Biochemist: What is the target, and where does the binder sit on it?

Structural biologist: It is a eukaryotic protein containing a type-2 cupin domain. The binder, a nanobody, covers a site made of strands and loops and rich in aromatic side chains. All structures and binding outcomes here come from computational prediction, and none is an experimental measurement.

Biochemist: The target sequence is: MLRPFQSRPLATNGHKLREDGSRPRPVPTAALKVEKWDERRDGSLSKASVAEKLRKQGYTTNFYTFNPGTVFPDHSHQCHKKDSIVSGRMLFRMKGEEIVLQPGDMLEVPKGATHYAAVVGADPVVFVDASKK

The starting nanobody is: EVQLQASGGGFVQPGGSLRLSCAASGATSSNGVMGWFRQAPGKEREFVSAIPLMFDDIHYYADSVKGRFTISRDNSKNTVYLQMNSLRAEDTATYYCAWANQVTGPFRFDYWGQGTQVTVSS

Structure prediction before any mutation:
């Protein structure tokens, strides 16, 4: 139940009305933390190299392929995740922010953080599901 | 073709519990999603719960059943369960198991079981 802040504040000094929301605005969450792939640092992008980078960071990894039209409505996990894209594009929405992850992108998803995800475009997404306790 | 066999319905008093089961067979795949819908007389069919089969930890619930219903699955039997606790008169409905070939939002299901009656009354 979100509405834009719009009000005319109480007249306290005459002509100007204070900005005063009749409803609290949601508190902004931390910006989405997206790690980019750098081939000089990380090597050629592949399922193997993405998984290796994630394992070095302490994650357990599984591979999935999501077909066009796949949408995961809002959900959360009981562990930290780092959602990583090998190929294709995937929209993520978390705490009111959206990003389209490109090949090589890795998004940190904190334990308990509600998020939405969807395959974008006509290409399947090769996805690495990375979990840490 | 996917075939769905739902069972476990019955008569129960308010505050009681029931466990529904749905067995899927035929052309199933790990990309699928299984779900439960319900329909009371004179009402539209409504979403209850869904579980994507490729993930162990993604479960969806309608707001009206969160905290009272739990969806789960048995990988060895290709079976999904709906544990329904703290049942209320408003939960009275025919419950349908459904299958979709991929997760979508809104949930669109391609195959439907026969349904099983749940009646909550004193």
């Amino acid at each position: 139940m979100l509405r834009p802040f719009q009000s005319r504040p109480l007249a306290t000094n005459g002509h100007k009305l204070r900005e005063d929301g009749s409803r609290p605005r949601p508190v902004p969450t931390a910006a989405l933390k997206v790690e980019k792939w750098d081939e000089r640092r990380d090597g050629s992008l592949s399922k193997a190299s993405v998984a290796e980078k994630l394992r070095k960071q302490g994650y357990t990894t599984n591979f999935y392929t999501f077909n066009p039209g796949t949408v995961f409505p809002d959900h959360s996990h009981q562990c930290h995740k780092k959602d990583s894209i090998v190929s294709g594009r995937m929209l993520f929405r978390m705490k009111g922010e959206e990003i389209v992850l490109q090949p090589g992108d890795m998004l940190e998803v904190p334990k308990g953080a509600t998020h939405y995800a969807a395959v974008v475009g006509a290409d399947p997404v090769v996805f690495v599901d990375a979990s840490k306790k | 073709e996917v075939q769905l066999q739902a069972s476990g319905g019955g008569f129960v008093q308010p505050g009681g519990s029931l466990r529904l089961s749905c067995a899927a067979s035929g052309a199933t795949s790990s990309n699928g999603v299984m779900g439960w819908f319900r329909q009371a007389p004179g009402k539209e069919r409504e979403f209850v719960s869904a579980i994507p089969l490729m993930f162990d930890d993604i479960h969806y619930y309608a707001d009206s059943v969160k905290g009272r219903f739990t969806i789960s699955r048995d990988n060895s039997k290709n079976t999904v369960y709906l544990q329904m606790n703290s049942l209320r008169a408003e939960d009275t409905a025919t419950y349908y198991c459904a299958w979709a070939n991929q997760v979508t939002g809104p949930f669109r299901f391609d195959y439907w079981g026969q349904g099983t009656q749940v009646t909550v009354s004193s």

Numbering each chain sequentially, without an antibody scheme, what touches what?

Structural biologist: In the binder's CDR2, Met54 and Phe55 lie against the target's Tyr64 and Phe66, with Phe55 also reaching Phe72. The binder's Asp57 pairs with target Lys81, and its Ile58 rests on His75 and His77. Framework Tyr60 packs against target Pro73 and His75, while CDR3 runs along the target loop from Pro68 to Pro73. Each variant is compared with the parent, meaning the best design so far.

Biochemist: What does Asp57Gly do to the binder?

Structural biologist: The modelled interaction gets stronger, and this variant becomes the parent. Asp57 has a salt bridge to the target's Lys81 and a hydrogen bond to His77, whereas glycine only grazes Ser76. The binder shifts, Met54 loses its backbone hydrogen bond to target Tyr64, and Phe55 gains packing against target Phe127. Glycine's flexibility may let CDR2 settle into hydrophobic contact worth more than the charge pair.

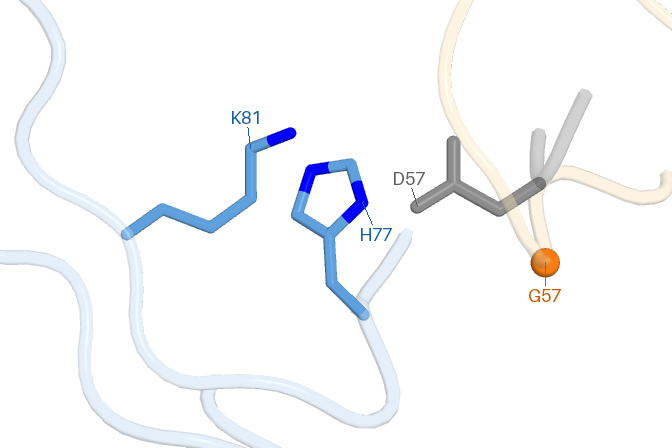
Asp57Gly near target His77 and Lys81, with the old side chain in gray, the new residue in orange and target residues in blue. The close-ups each come from a single predicted structure, whose polar contacts are dashed; the text goes by what most predictions agree on, which may be fewer bonds.

Biochemist: How does Phe55Leu + Ile58Thr fare?

Structural biologist: It weakens the modelled interaction. In a shifted pose, Leu55 still reaches the target's Tyr64, Phe66, Phe72, Phe127 and Asp129, and adds a backbone hydrogen bond to Tyr64. Thr58 keeps target His75 but loses His77. Both replacements shrink a hydrophobic side chain, so looser packing is plausible, though I can't separate their effects.

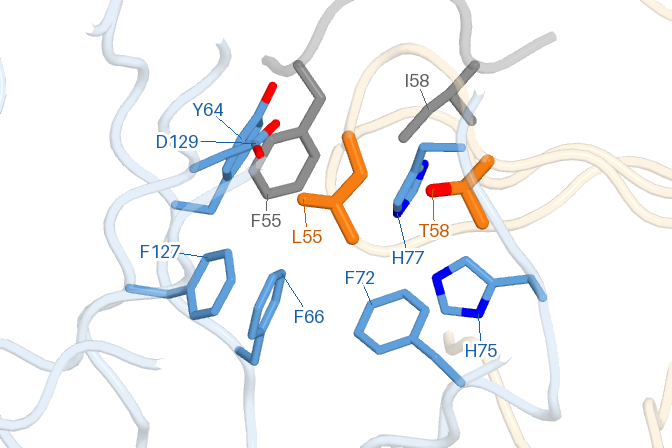
Phe55Leu + Ile58Thr among target Tyr64, Phe66, Phe72, His75, His77, Phe127 and Asp129.

Biochemist: And Gln102Leu + Val103Trp, in CDR3?

Structural biologist: The modelled interaction gets much weaker. Leucine cannot make the hydrogen bond that Gln102 forms with the target's Thr70. Trp103 retains valine's main-chain hydrogen bond to target Val71, but packs against Pro73 instead of Phe72. The binder moves, and its Asn31, Met54 and Ile58 lose contacts too. The missing polar group, the bulky ring or both could be responsible.

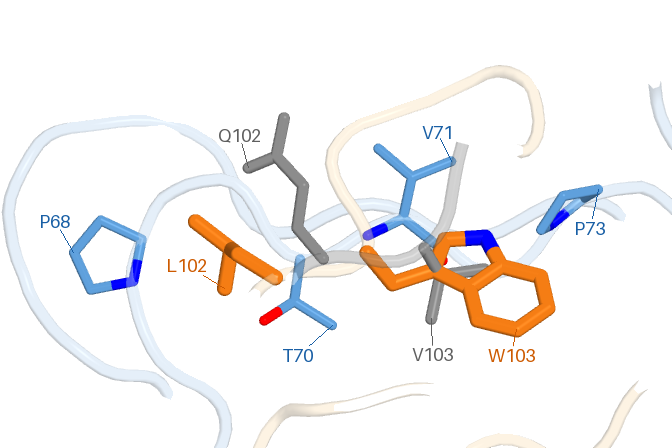
Gln102Leu + Val103Trp beside target Pro68, Thr70, Val71 and Pro73, with the old binder laid onto the new pose.

Biochemist: What about Gln102Ser alone?

Structural biologist: The modelled interaction is far weaker, and the binder can no longer be placed with confidence. Serine is polar but much shorter, so it may be unable to span the gap that glutamine bridges to the target's Thr70.

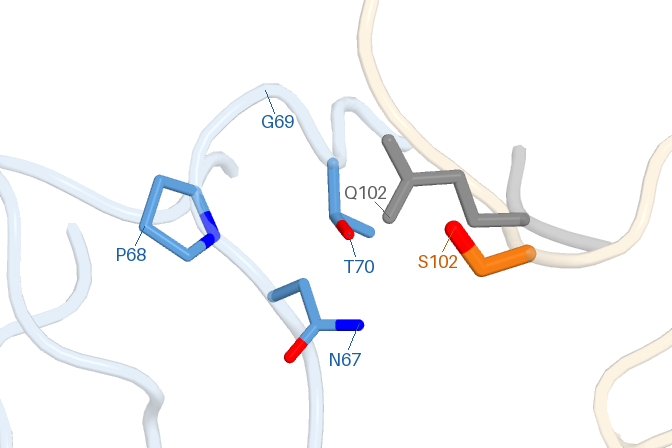
Gln102Ser laid onto the parent's pose, beside target Asn67, Pro68, Gly69 and Thr70.

Biochemist: What happens with Gly105Pro?

Structural biologist: It greatly weakens the modelled interaction, leaving no reliable pose. The binder's Gly105 only brushes target Val71 and Pro73, so lost contacts explain little. Proline restricts the backbone and may prevent a bend that CDR3 needs.

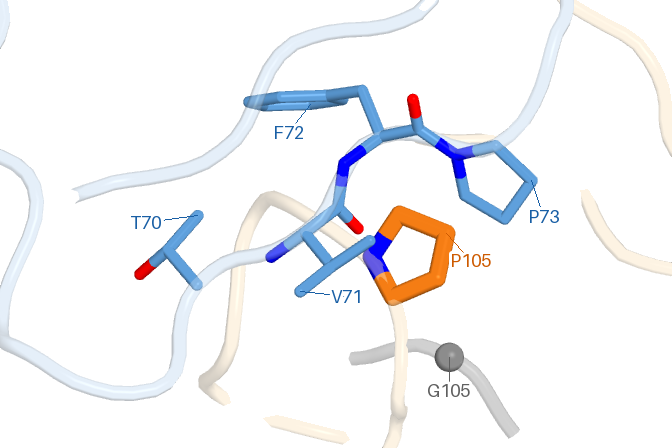
Gly105Pro laid onto the parent's pose, near target Thr70, Val71, Phe72 and Pro73.

Biochemist: How about Val103Pro?

Structural biologist: The modelled interaction gets weaker. Like valine, Pro103 packs against the target's Phe72 and has a main-chain hydrogen bond to Val71. But the pose shifts: the binder's Pro52 and Phe107 gain packing, while Asn31, Met54 and Ile58 lose contacts with target Thr65, Tyr64 and His77, respectively. A stiffer CDR3 may tilt the binder at the other loops' expense.

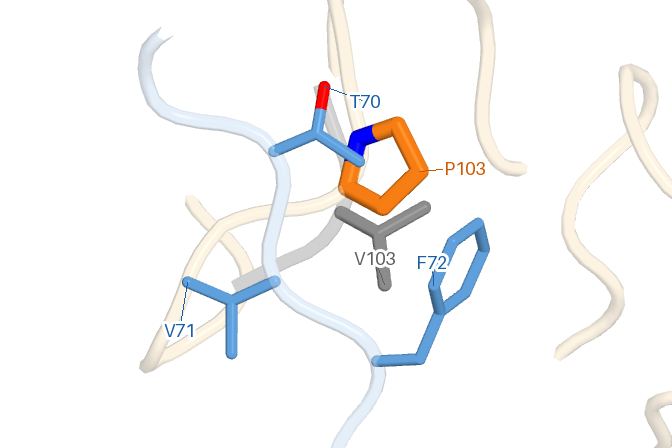
Val103Pro beside target Thr70, Val71 and Phe72, with the old binder laid onto the new pose.

Biochemist: In CDR1, what does Asn31Ile give?

Structural biologist: A stronger modelled interaction, so it joins Gly57 in the parent. Asn31 hydrogen-bonds to the backbone of the target's Thr65, while isoleucine packs against Tyr64 and Phe66. Covering those rings probably pays better than a hydrogen bond that water could also supply.

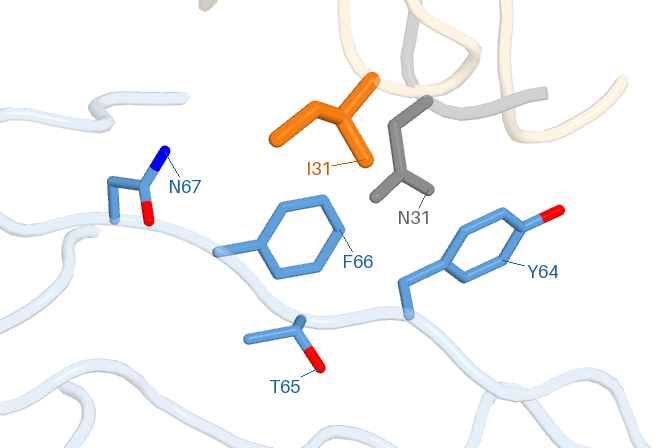
Asn31Ile next to target Tyr64, Thr65, Phe66 and Asn67.

Biochemist: What comes of Pro52Thr + Met54Pro in CDR2?

Structural biologist: The modelled interaction strengthens, and both replacements are carried forward. Pro52 only skims the target's Phe72, and threonine makes no lasting contact. Pro54 covers target Tyr64, Phe66 and Phe72, just as methionine does. The differences lie nearby: the binder's Phe55 gains a backbone hydrogen bond to Tyr64 and packing against His77, and its Ile58 reaches Phe72, although Ile31 slips off Tyr64. Moving the proline may set the loop in a better shape, but neither replacement can be credited alone.

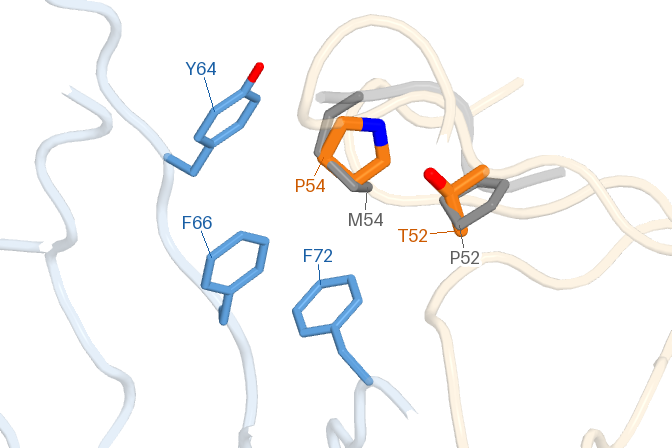
Pro52Thr + Met54Pro near target Tyr64, Phe66 and Phe72.

Biochemist: What is the effect of Ser30Ala?

Structural biologist: The modelled interaction is essentially unchanged, and the parent stays. Serine and alanine both make only glancing contact with the target's Tyr64, so the hydroxyl at this CDR1 position seems to contribute little.

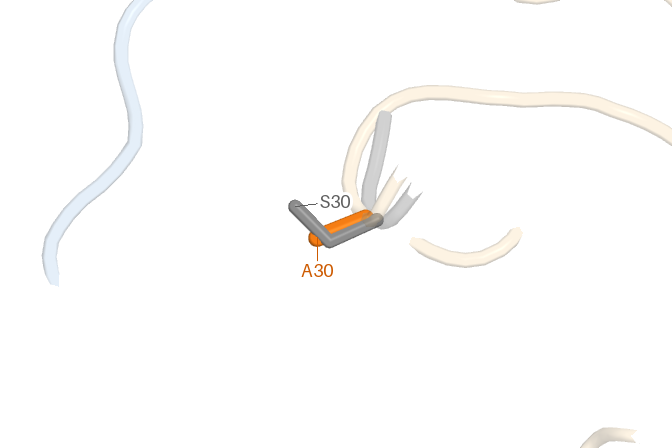
Ser30Ala, with no target residue close enough to be drawn.

Biochemist: And Phe55Ile + Asp56Leu?

Structural biologist: That makes the modelled interaction much weaker, with no dependable placement. The parent's Phe55 sits among the target's Tyr64, Phe66, Phe72, His77, Phe127 and Asp129, while Asp56 hardly meets Tyr64. A smaller, beta-branched isoleucine may fill that space poorly, though losing the aspartate could also disturb CDR2.

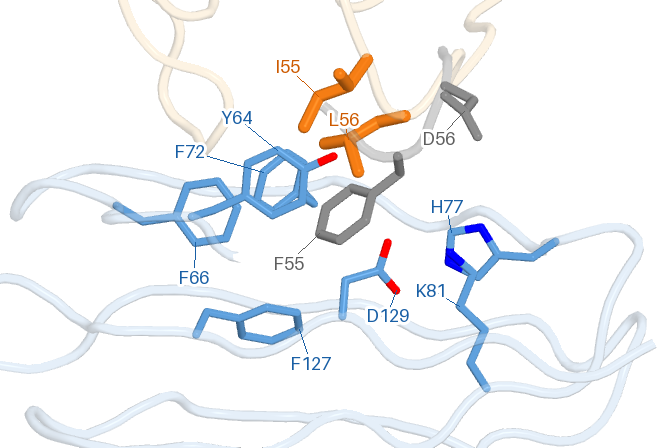
Phe55Ile + Asp56Leu laid onto the parent's pose, with target Tyr64, Phe66, Phe72, His77, Lys81, Phe127 and Asp129.

Biochemist: Where does Phe55Leu + Gln102Phe land?

Structural biologist: The modelled interaction comes out weaker. Leu55 keeps most of phenylalanine's contacts but misses the target's His77. In this parent Gln102 hydrogen-bonds to the backbone of target Pro68, and Phe102 trades that for packing against Asn67, Gly69 and Thr70. The binder's Asp56 gains a salt bridge to target Lys81, but also comes near the like-charged Asp129. Either replacement could account for the decline.

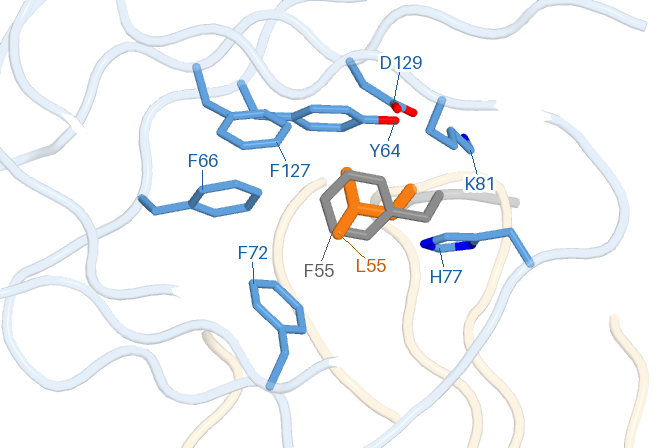
Phe55Leu among target Tyr64, Phe66, Phe72, His77, Lys81, Phe127 and Asp129.

Biochemist: What does Ser30Thr do?

Structural biologist: It leaves the modelled interaction about level, so the parent keeps serine. Threonine likewise just grazes the target's Tyr64. The binder's Ile31 regains packing against that ring, with no clear benefit.

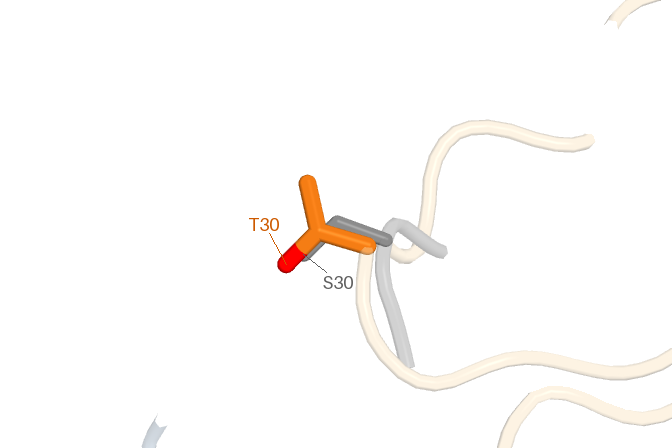
Ser30Thr, with no target residue near enough to be drawn.

Biochemist: How does Thr104His + Phe107Val turn out?

Structural biologist: The modelled interaction weakens sharply, and the pose becomes uncertain. In the parent, Thr104 lightly touches the target's Gly69, Val71 and Pro73, and Phe107 only brushes Pro73. Such faint contacts don't explain the loss, but either residue might support the shape of CDR3.

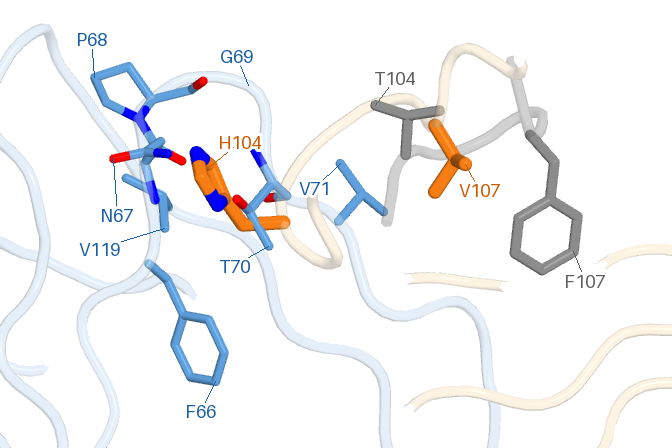
Thr104His + Phe107Val laid onto the parent's pose, near target Phe66, the Asn67 to Val71 loop and Val119.

Biochemist: And Ser30Gly + Thr104Asp?

Structural biologist: Here the modelled interaction is far weaker, without a trustworthy pose. Neither of the original residues has much target contact. Since position 30 tolerates alanine and threonine, I suspect Asp104, which would put a charge near the target's nonpolar Val71 and Pro73. Glycine could loosen CDR1, however, so the cause stays open.

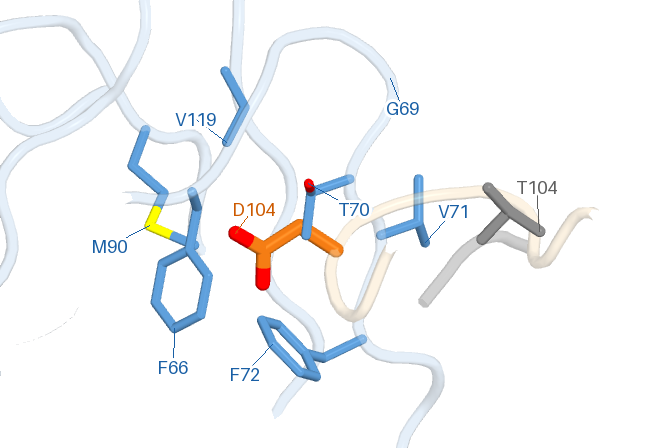
Thr104Asp laid onto the parent's pose, near target Phe66, Gly69, Thr70, Val71, Phe72, Met90 and Val119.

Biochemist: What about Ile58Asn?

Structural biologist: The modelled interaction becomes much weaker, and no convincing pose emerges. The binder's Ile58 nestles against target Phe72, His75 and His77. Asparagine is similar in size but polar, which suggests that these rings need a hydrophobic partner.

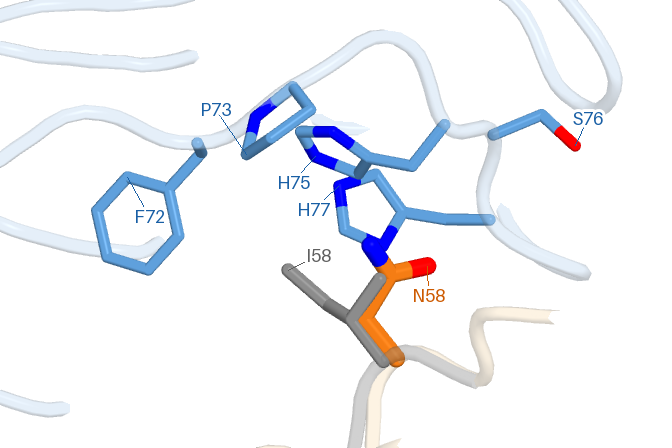
Ile58Asn laid onto the parent's pose, beside target Phe72, Pro73, His75, Ser76 and His77.

Biochemist: Which design is best overall?

Structural biologist: The one carrying Asn31Ile + Pro52Thr + Met54Pro + Asp57Gly. Its modelled interaction is much stronger than the starting nanobody's, and its interface is predicted with confidence.

Its sequence is: EVQLQASGGGFVQPGGSLRLSCAASGATSSIGVMGWFRQAPGKEREFVSAITLPFDGIHYYADSVKGRFTISRDNSKNTVYLQMNSLRAEDTATYYCAWANQVTGPFRFDYWGQGTQVTVSS

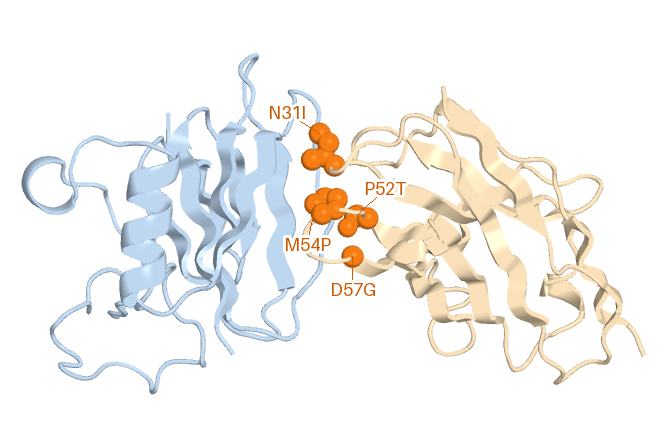
The final complex, with the target in pale blue, the binder in pale orange and side chains that differ from the start as orange spheres.

Biochemist: So what does this target want from a binder?

Structural biologist: The predictions favor hydrophobic cover for its aromatic rings. The binder's Phe55 is central, reaching from target Tyr64, Phe66 and Phe72 to His77, Phe127 and Asp129. Around it, Ile31 covers Phe66, Pro54 lies on Tyr64, Phe66 and Phe72, and Ile58 meets Phe72, His75 and His77. Pro54 is favored together with Thr52, and glycine is preferred to aspartate at 57 despite the lost salt bridge.

Along the target's loop, they favor hydrogen bonds to the backbone: binder Gln102, long and polar, to Pro68, and the main chain of compact Val103 to Val71. Tyr60 bonds to the Pro73 backbone too, though no variant tests it. Position 30 accepts serine, alanine or threonine.

The predictions argue against a polar residue at binder position 58, serine at 102, and proline at 103 or 105. Aliphatic residues at 55, hydrophobic ones at 102, tryptophan at 103 and changes at 56, 104 or 107 also look risky, although that evidence comes only from paired replacements.